Engineer: The target is the periplasmic divalent cation tolerance protein CutA from Granulibacter bethesdensis: MTEEKPVVVYATCADEEEARRIGRALIEACLAACVNMRPHTAIYRWNGQIEEGAEFGLLIKTTASQQEAAMALIRQMHSYELPGILCLHVAGGDPAYLQWICDNAGGQR

The starting nanobody, numbered sequentially along its chain, is: QVQLQESGGGLVQAGGSLRLSCAASGSTIGDNFVGWYRQAPGKQREFVAISYGDINVAAGSVKGRFTISRDNAKNTVYLQMNSLEPEDTAVYYCNVLDQSDNYWGQGTQVTVSA

Predicted complex (target, then binder):
Amino acid sequence: MTEEKPVVVYATCADEEEARRIGRALIEACLAACVNMRPHTAIYRWNGQIEEGAEFGLLIKTTASQQEAAMALIRQMHSYELPGILCLHVAGGDPAYLQWICDNAGGQR
Amino acid sequence: QVQLQESGGGLVQAGGSLRLSCAASGSTIGDNFVGWYRQAPGKQREFVAISYGDINVAAGSVKGRFTISRDNAKNTVYLQMNSLEPEDTAVYYCNVLDQSDNYWGQGTQVTVSA
């Protein structure tokens, strides 16, 4: 039994241009209802060293049925060999907004 | 209004190959999102491969074995399936998304025998 559920995919990008290119592709491909872009600073350990750098984050409002395709598109378009891509469950939210996400991320029927 | 017709399914032995076709009519596919999805009995529909513009991506479970392509002159999308396994048995659906409109074909059965 399949039930459509909203999810958020979170992805980190190297810079604003990458984030915009990926975000636009997701919207144009109808794999997301909305993509929020935001700058951030990442701090992480890499090859034994603590690194710090500016990145851009994407919050991608999509559905359970579309999230795997969305993540696959992100990975294909991404410049990193190991991009940060996570699918986050939505524990709850405004019903009208949750429905809007489900109505506007295509691929169901 | 886009209409989609899948073809090319059938029975094949493990290790074999099939090429599925999805012919569109009523409008051109162009650079729109196109996806192949599959559904086995009693399971949820899962994505198999997607194409958007110059981007072509296969799901991890079929990576290296399945390839999506399109021929815009024929208004047709293909799924080349190599090294088929019994786990690939499913009804395969073509999907085209156009400005939030969602078009699905009727499906074509693929059965892979051990």

Where does it sit?

Analyst: On helical surface around the target's A25 to A29 and Q66 to M77, plus loops at C30, L31, G106 and G107. All structures and binding effects here are computed predictions, not experimental measurements.

Engineer: What does I50V+N56L do in CDR2?

Analyst: I50 rests on the target's A69 and L73, while N56 only grazes Q76. The candidate is about level by the score, so neither substitution is kept. V50 just brushes A72 and L56 stays peripheral, suggesting some tolerance here.

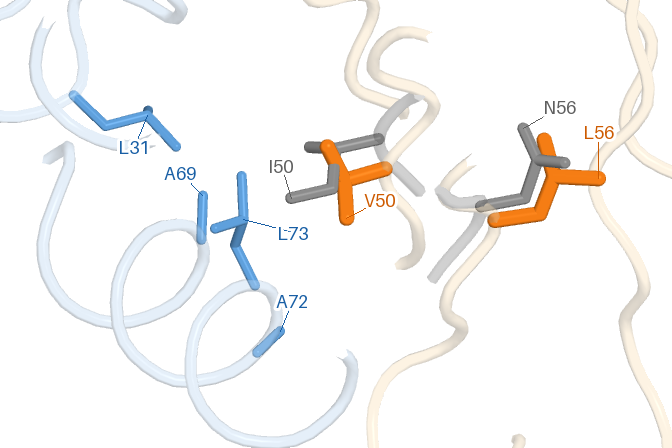
I50V+N56L near target L31, A69, A72 and L73, with old side chains gray, new ones orange and target residues blue. These views use one predicted model apiece and draw its polar contacts as dashes; only those that persist from model to model count as bonds in the text.

Engineer: And Y52H+S100N?

Analyst: Y52 in CDR2 lies against the target's A25, E28 and A29 and hydrogen-bonds to E28. S100 in CDR3 skims C30. This pair is predicted to bind worse, with no reliable placement. Histidine may be too short to replace tyrosine's hydroxyl.

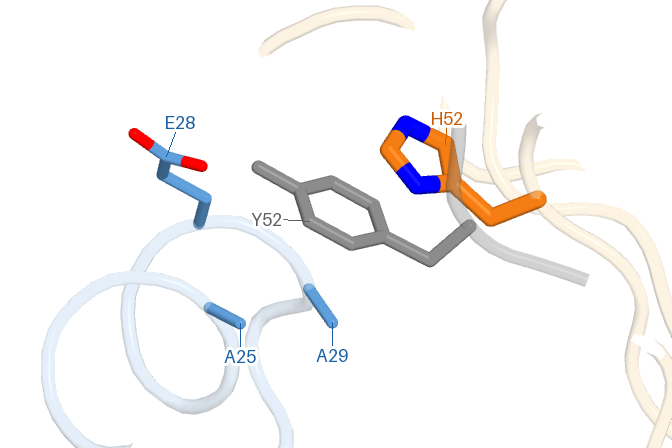
Y52H beside target A25, E28 and A29.

Engineer: What about I55F+N95W?

Analyst: I55 in CDR2 nestles against the target's L73, Q76 and M77; N95 makes no lasting contact. The result is inferior by the score, and its position is uncertain. Either ring might be too bulky.

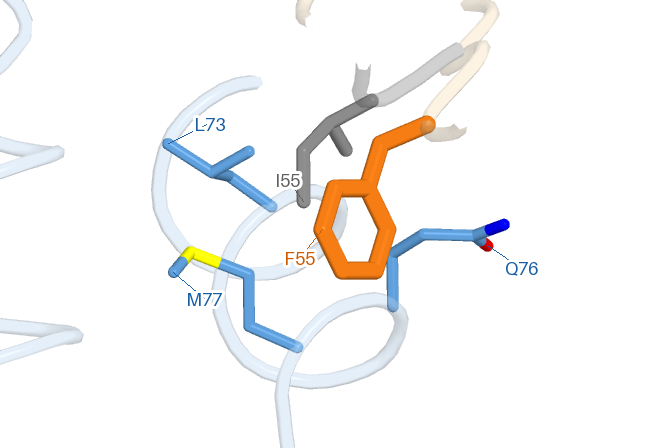
I55F beside target L73, Q76 and M77.

Engineer: How does F33W+S100Q fare?

Analyst: F33 in CDR1 covers the target's A29 and L31, and S100 is at the edge of C30. It is predicted to bind worse and has no dependable pose. Tryptophan could crowd that small nonpolar patch.

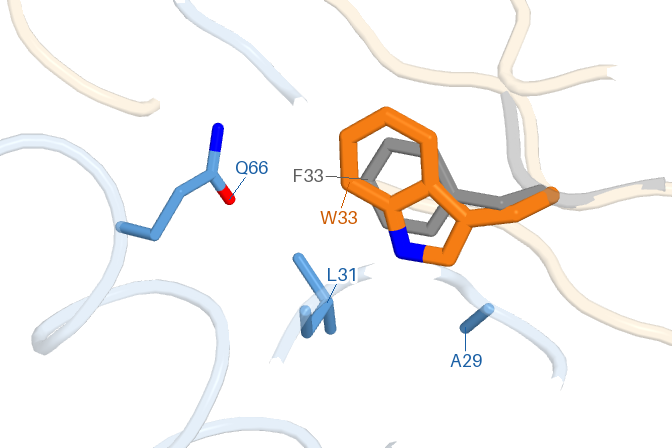
F33W laid onto the earlier design's pose, near target A29, L31 and Q66.

Engineer: And Y52G+N102D?

Analyst: These replace the tyrosine on the target's E28 and a CDR3 asparagine against G107. By the score the candidate is inferior, and its docking is unresolved. Glycine removes both ring and hydroxyl, a plausible cost, though the added charge may contribute.

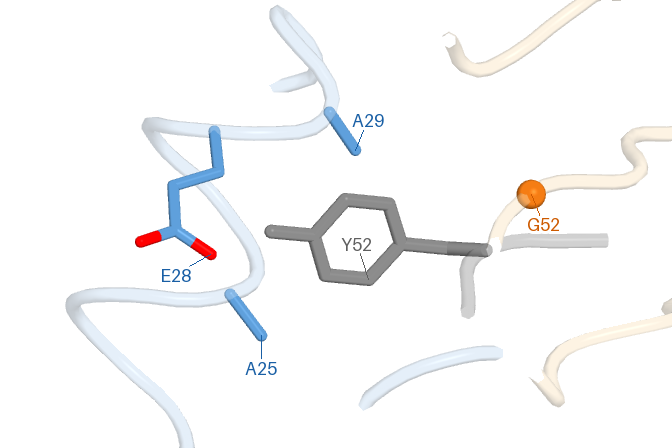
Y52G beside target A25, E28 and A29.

Engineer: What happens with Y52L+I55W?

Analyst: Y52 covers the target's A25, E28 and A29, and I55 covers L73, Q76 and M77. The pair is predicted to bind worse, without a settled pose. Leucine cannot hydrogen-bond to E28, and tryptophan may overfill isoleucine's place.

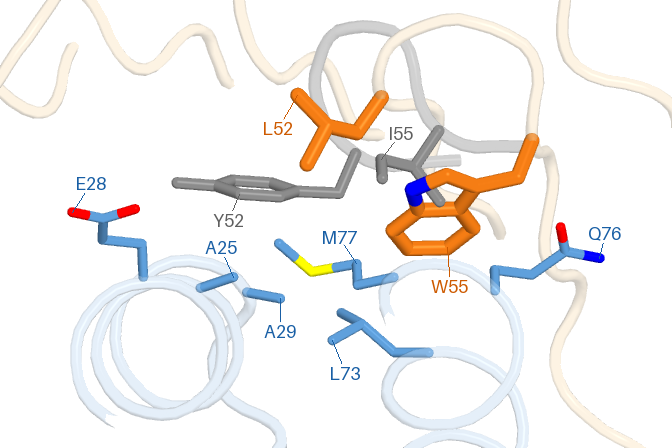
Y52L+I55W near target A25, E28, A29, L73, Q76 and M77.

Engineer: And V57W+N95Q?

Analyst: V57 in CDR2 touches the target's A72 and Q76, whereas N95 has no steady partner. This is inferior by the score, with no trustworthy placement. There may be little room for tryptophan against that helix.

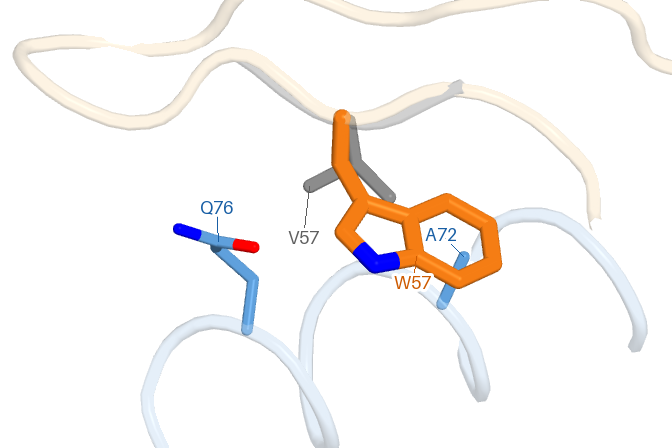
V57W laid onto the earlier design's pose, near target A72 and Q76.

Engineer: What about L97R+S100R in CDR3?

Analyst: L97 leans on the target's C30 and G106, and S100 grazes C30. The candidate is predicted to bind better and becomes the best design so far. R97 hydrogen-bonds to Q66 and the backbone of A29 and C30, while R100 bonds to the target's N104. The binder's Y37 loses its bond to Q66. Long side chains with several hydrogen-bond donors seem to suit these polar groups, though the credit cannot be divided.

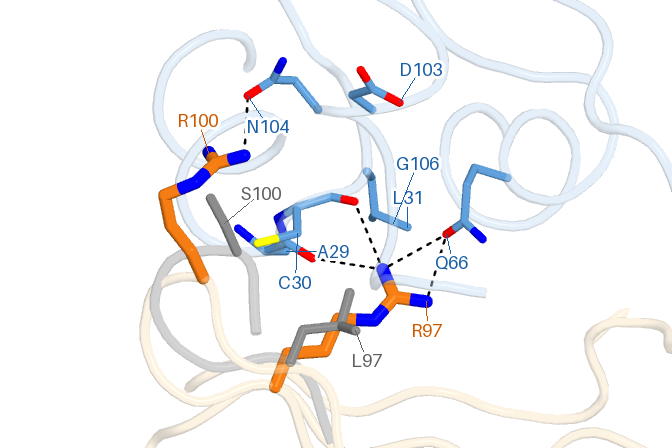
L97R+S100R near target A29, C30, Q66, N104 and G106.

Engineer: From there, what does Y52S+R100Y do?

Analyst: Y52 bonds to the target's E28, and R100 to its N104. The pair is predicted to bind far worse, and no clear pose emerges. Disturbing two separate anchors at once may explain the size of the drop.

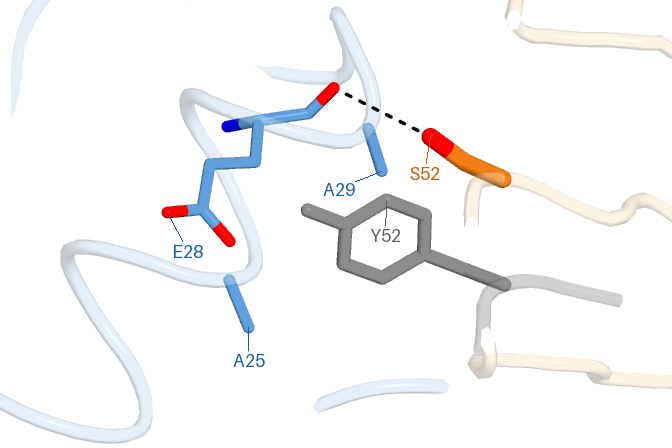
Y52S beside target A25, E28 and A29.

Engineer: And R97L+Q99V?

Analyst: R97 bonds to the target's A29, C30 and Q66; Q99 in CDR3 brushes C30. The score rates this inferior. The pose shifts, L97 returns to C30 and G106, V99 stays marginal, and the binder's I50 gains packing on L73. That packing apparently cannot replace arginine's hydrogen bonds.

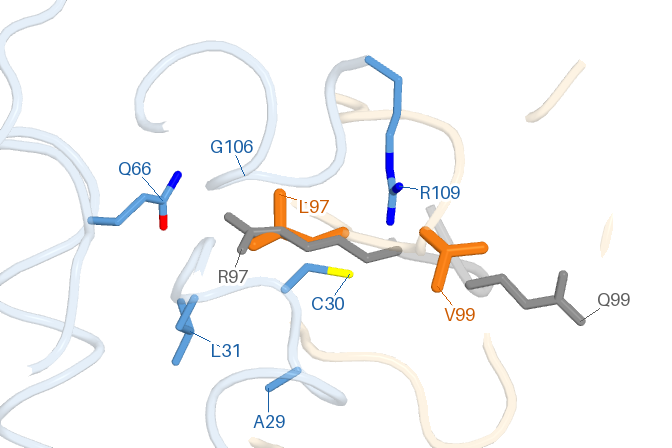
R97L+Q99V near target A29, C30, Q66, G106 and R109.

Engineer: How about Y52F+R97Y?

Analyst: Both originals make hydrogen bonds, Y52 to the target's E28 and R97 to A29, C30 and Q66. This candidate is predicted to bind worse. F52 still rests on A25 and E28, and Y97 lies on E28, A29 and C30, but neither keeps those bonds. The binder's Y37 regains Q66, and its Q99 packs against E28 and bonds to that backbone, seemingly too little to compensate.

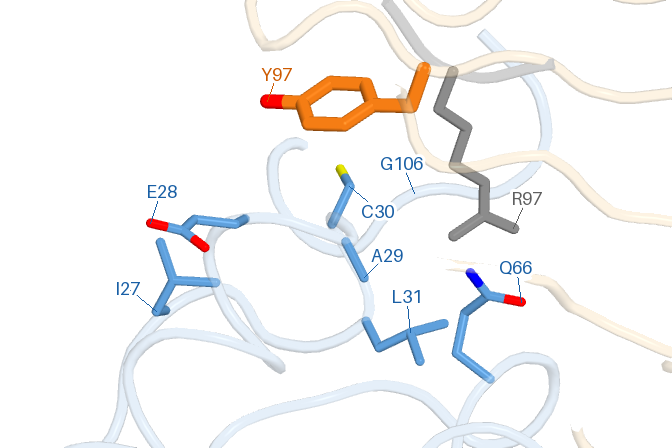
R97Y near target E28, A29, C30, Q66 and G106.

Engineer: And Y52R+R97W?

Analyst: These again replace the partners of the target's E28 and of A29, C30 and Q66. The result is far inferior by the score, with no credible placement. Arginine could in principle pair with E28, but it lacks tyrosine's ring, and tryptophan probably cannot reproduce R97's bonds.

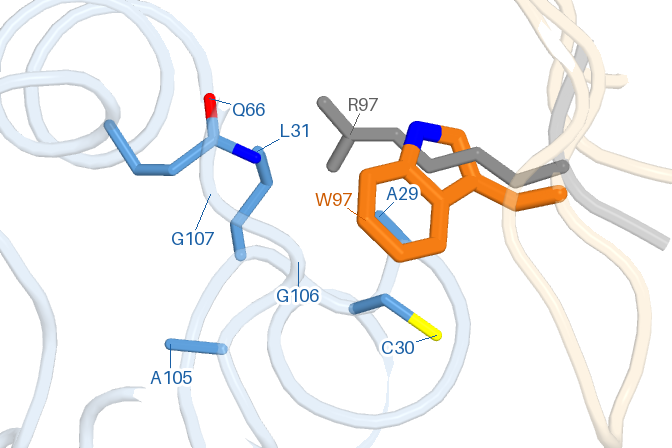
R97W near target A29, C30, L31, Q66 and G106.

Engineer: What comes of Y52N+N56Q?

Analyst: Y52 spans the target's A25, E28 and A29, while N56 skims Q76. It is predicted to bind worse. N52 holds no steady contact, Q56 stays peripheral, and the nanobody shifts. Its F33 trades L31 for L73, R97 loses Q66 but packs on C30, and its W104 meets G107. Tyrosine may therefore help fix the orientation.

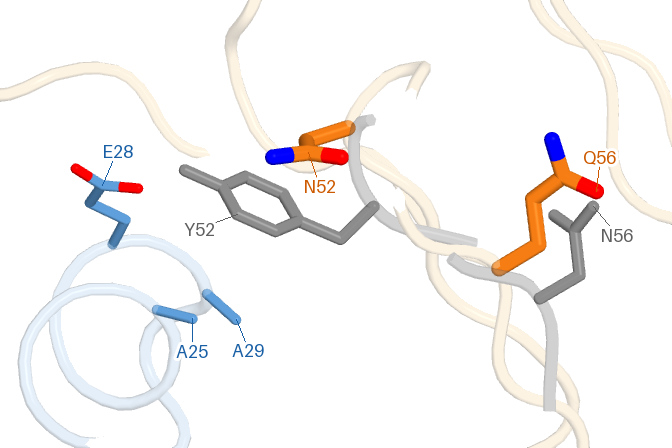
Y52N+N56Q near target A25, E28 and A29.

Engineer: And Y52I+N102K?

Analyst: Y52 bonds to the target's E28, and N102 sits against G107. This pair is predicted to bind far worse, leaving the pose undetermined. Isoleucine offers no hydroxyl, and lysine may fit the glycine loop poorly.

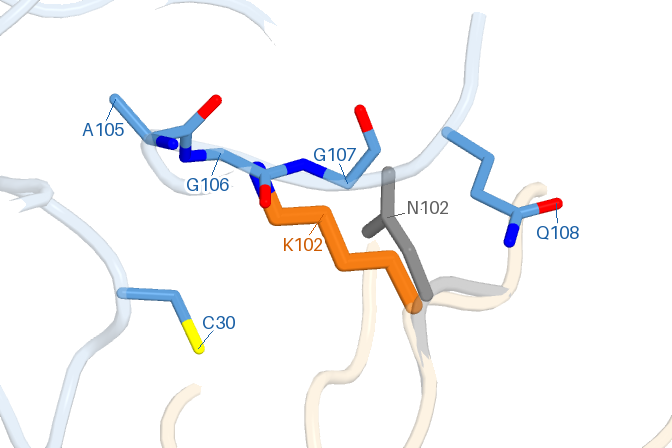
N102K laid onto the earlier design's pose, near target C30, G106, G107 and Q108.

Engineer: What does V57A+D98V do?

Analyst: V57 contacts the target's A72 and Q76; D98 in CDR3 has no stable contact. The candidate is superior by the score and is now the best design so far. A57 keeps only A72, V98 still has no partner, and the binder's I50 gains packing on L73. A smaller residue may let the helix settle closer, or removing aspartate's charge may help.

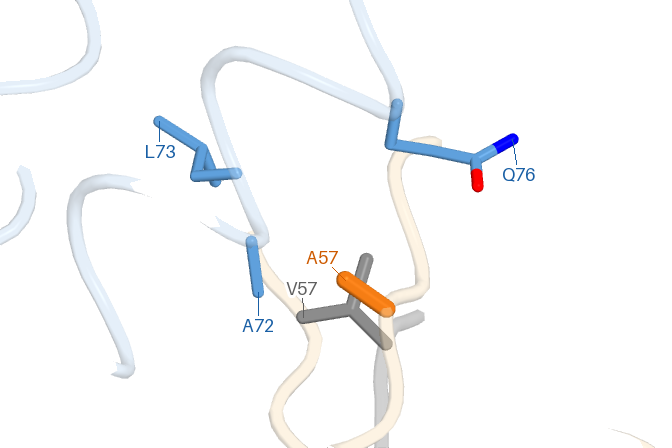
V57A beside target A72, L73 and Q76.

Engineer: And F33L+D101R?

Analyst: F33 lies on the target's A29 and L31, and D101 in CDR3 grazes Q108. This is predicted to bind better, so both substitutions are kept. L33 holds the same patch and R101 remains marginal, while R97 adds packing on C30 and a bond to the G106 backbone. The substituted residues' own contacts do not explain the gain; a subtle resettling might.

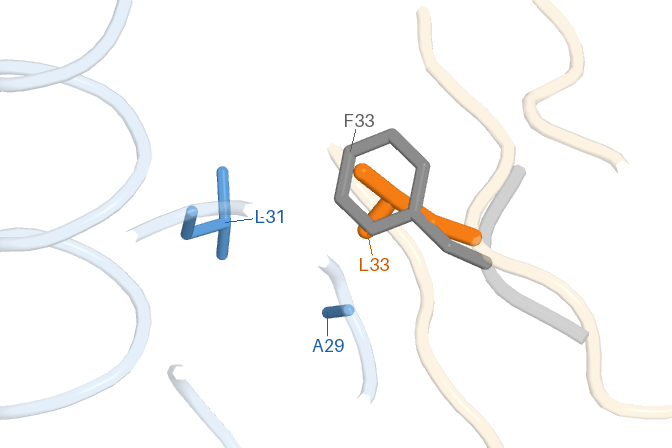
F33L beside target A29 and L31.

Engineer: Which design is best overall?

Analyst: The one carrying F33L+V57A+L97R+D98V+S100R+D101R, which is predicted to bind far better than the start, with a confidently modelled interface: QVQLQESGGGLVQAGGSLRLSCAASGSTIGDNLVGWYRQAPGKQREFVAISYGDINAAAGSVKGRFTISRDNAKNTVYLQMNSLEPEDTAVYYCNVRVQRRNYWGQGTQVTVSA

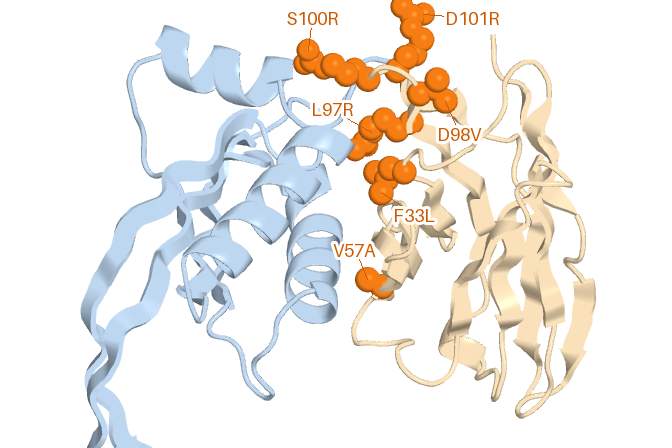
The final complex, with the target pale blue, the binder pale orange and side chains that differ from the start as orange spheres.

Engineer: So what does this target want from a binder?

Analyst: The predictions favor nonpolar packing on its helices, combined with hydrogen bonds to its loops. On the binder, that means leucine at 33 against A29 and L31, framework F47 over E68, A69 and A72, I50 and I55 around L73, and a small residue at 57. Y52 supplies a ring and a hydroxyl for E28, and every candidate replacing it is inferior by the score.

In CDR3, they favor arginine at 97 for the target's Q66 and the backbone of A29, C30 and G106. R100 reaches the target's N104, N102 bonds to the G106 backbone, and both bond to the backbone of Q108.

They disfavor large rings at binder positions 55 and 57, tryptophan at 33, replacing R97, and charge at 102. The binder's K63 also sits near the target's like-charged R75, an untested possible liability. Because every substitution comes paired with another, each single-position preference remains an inference.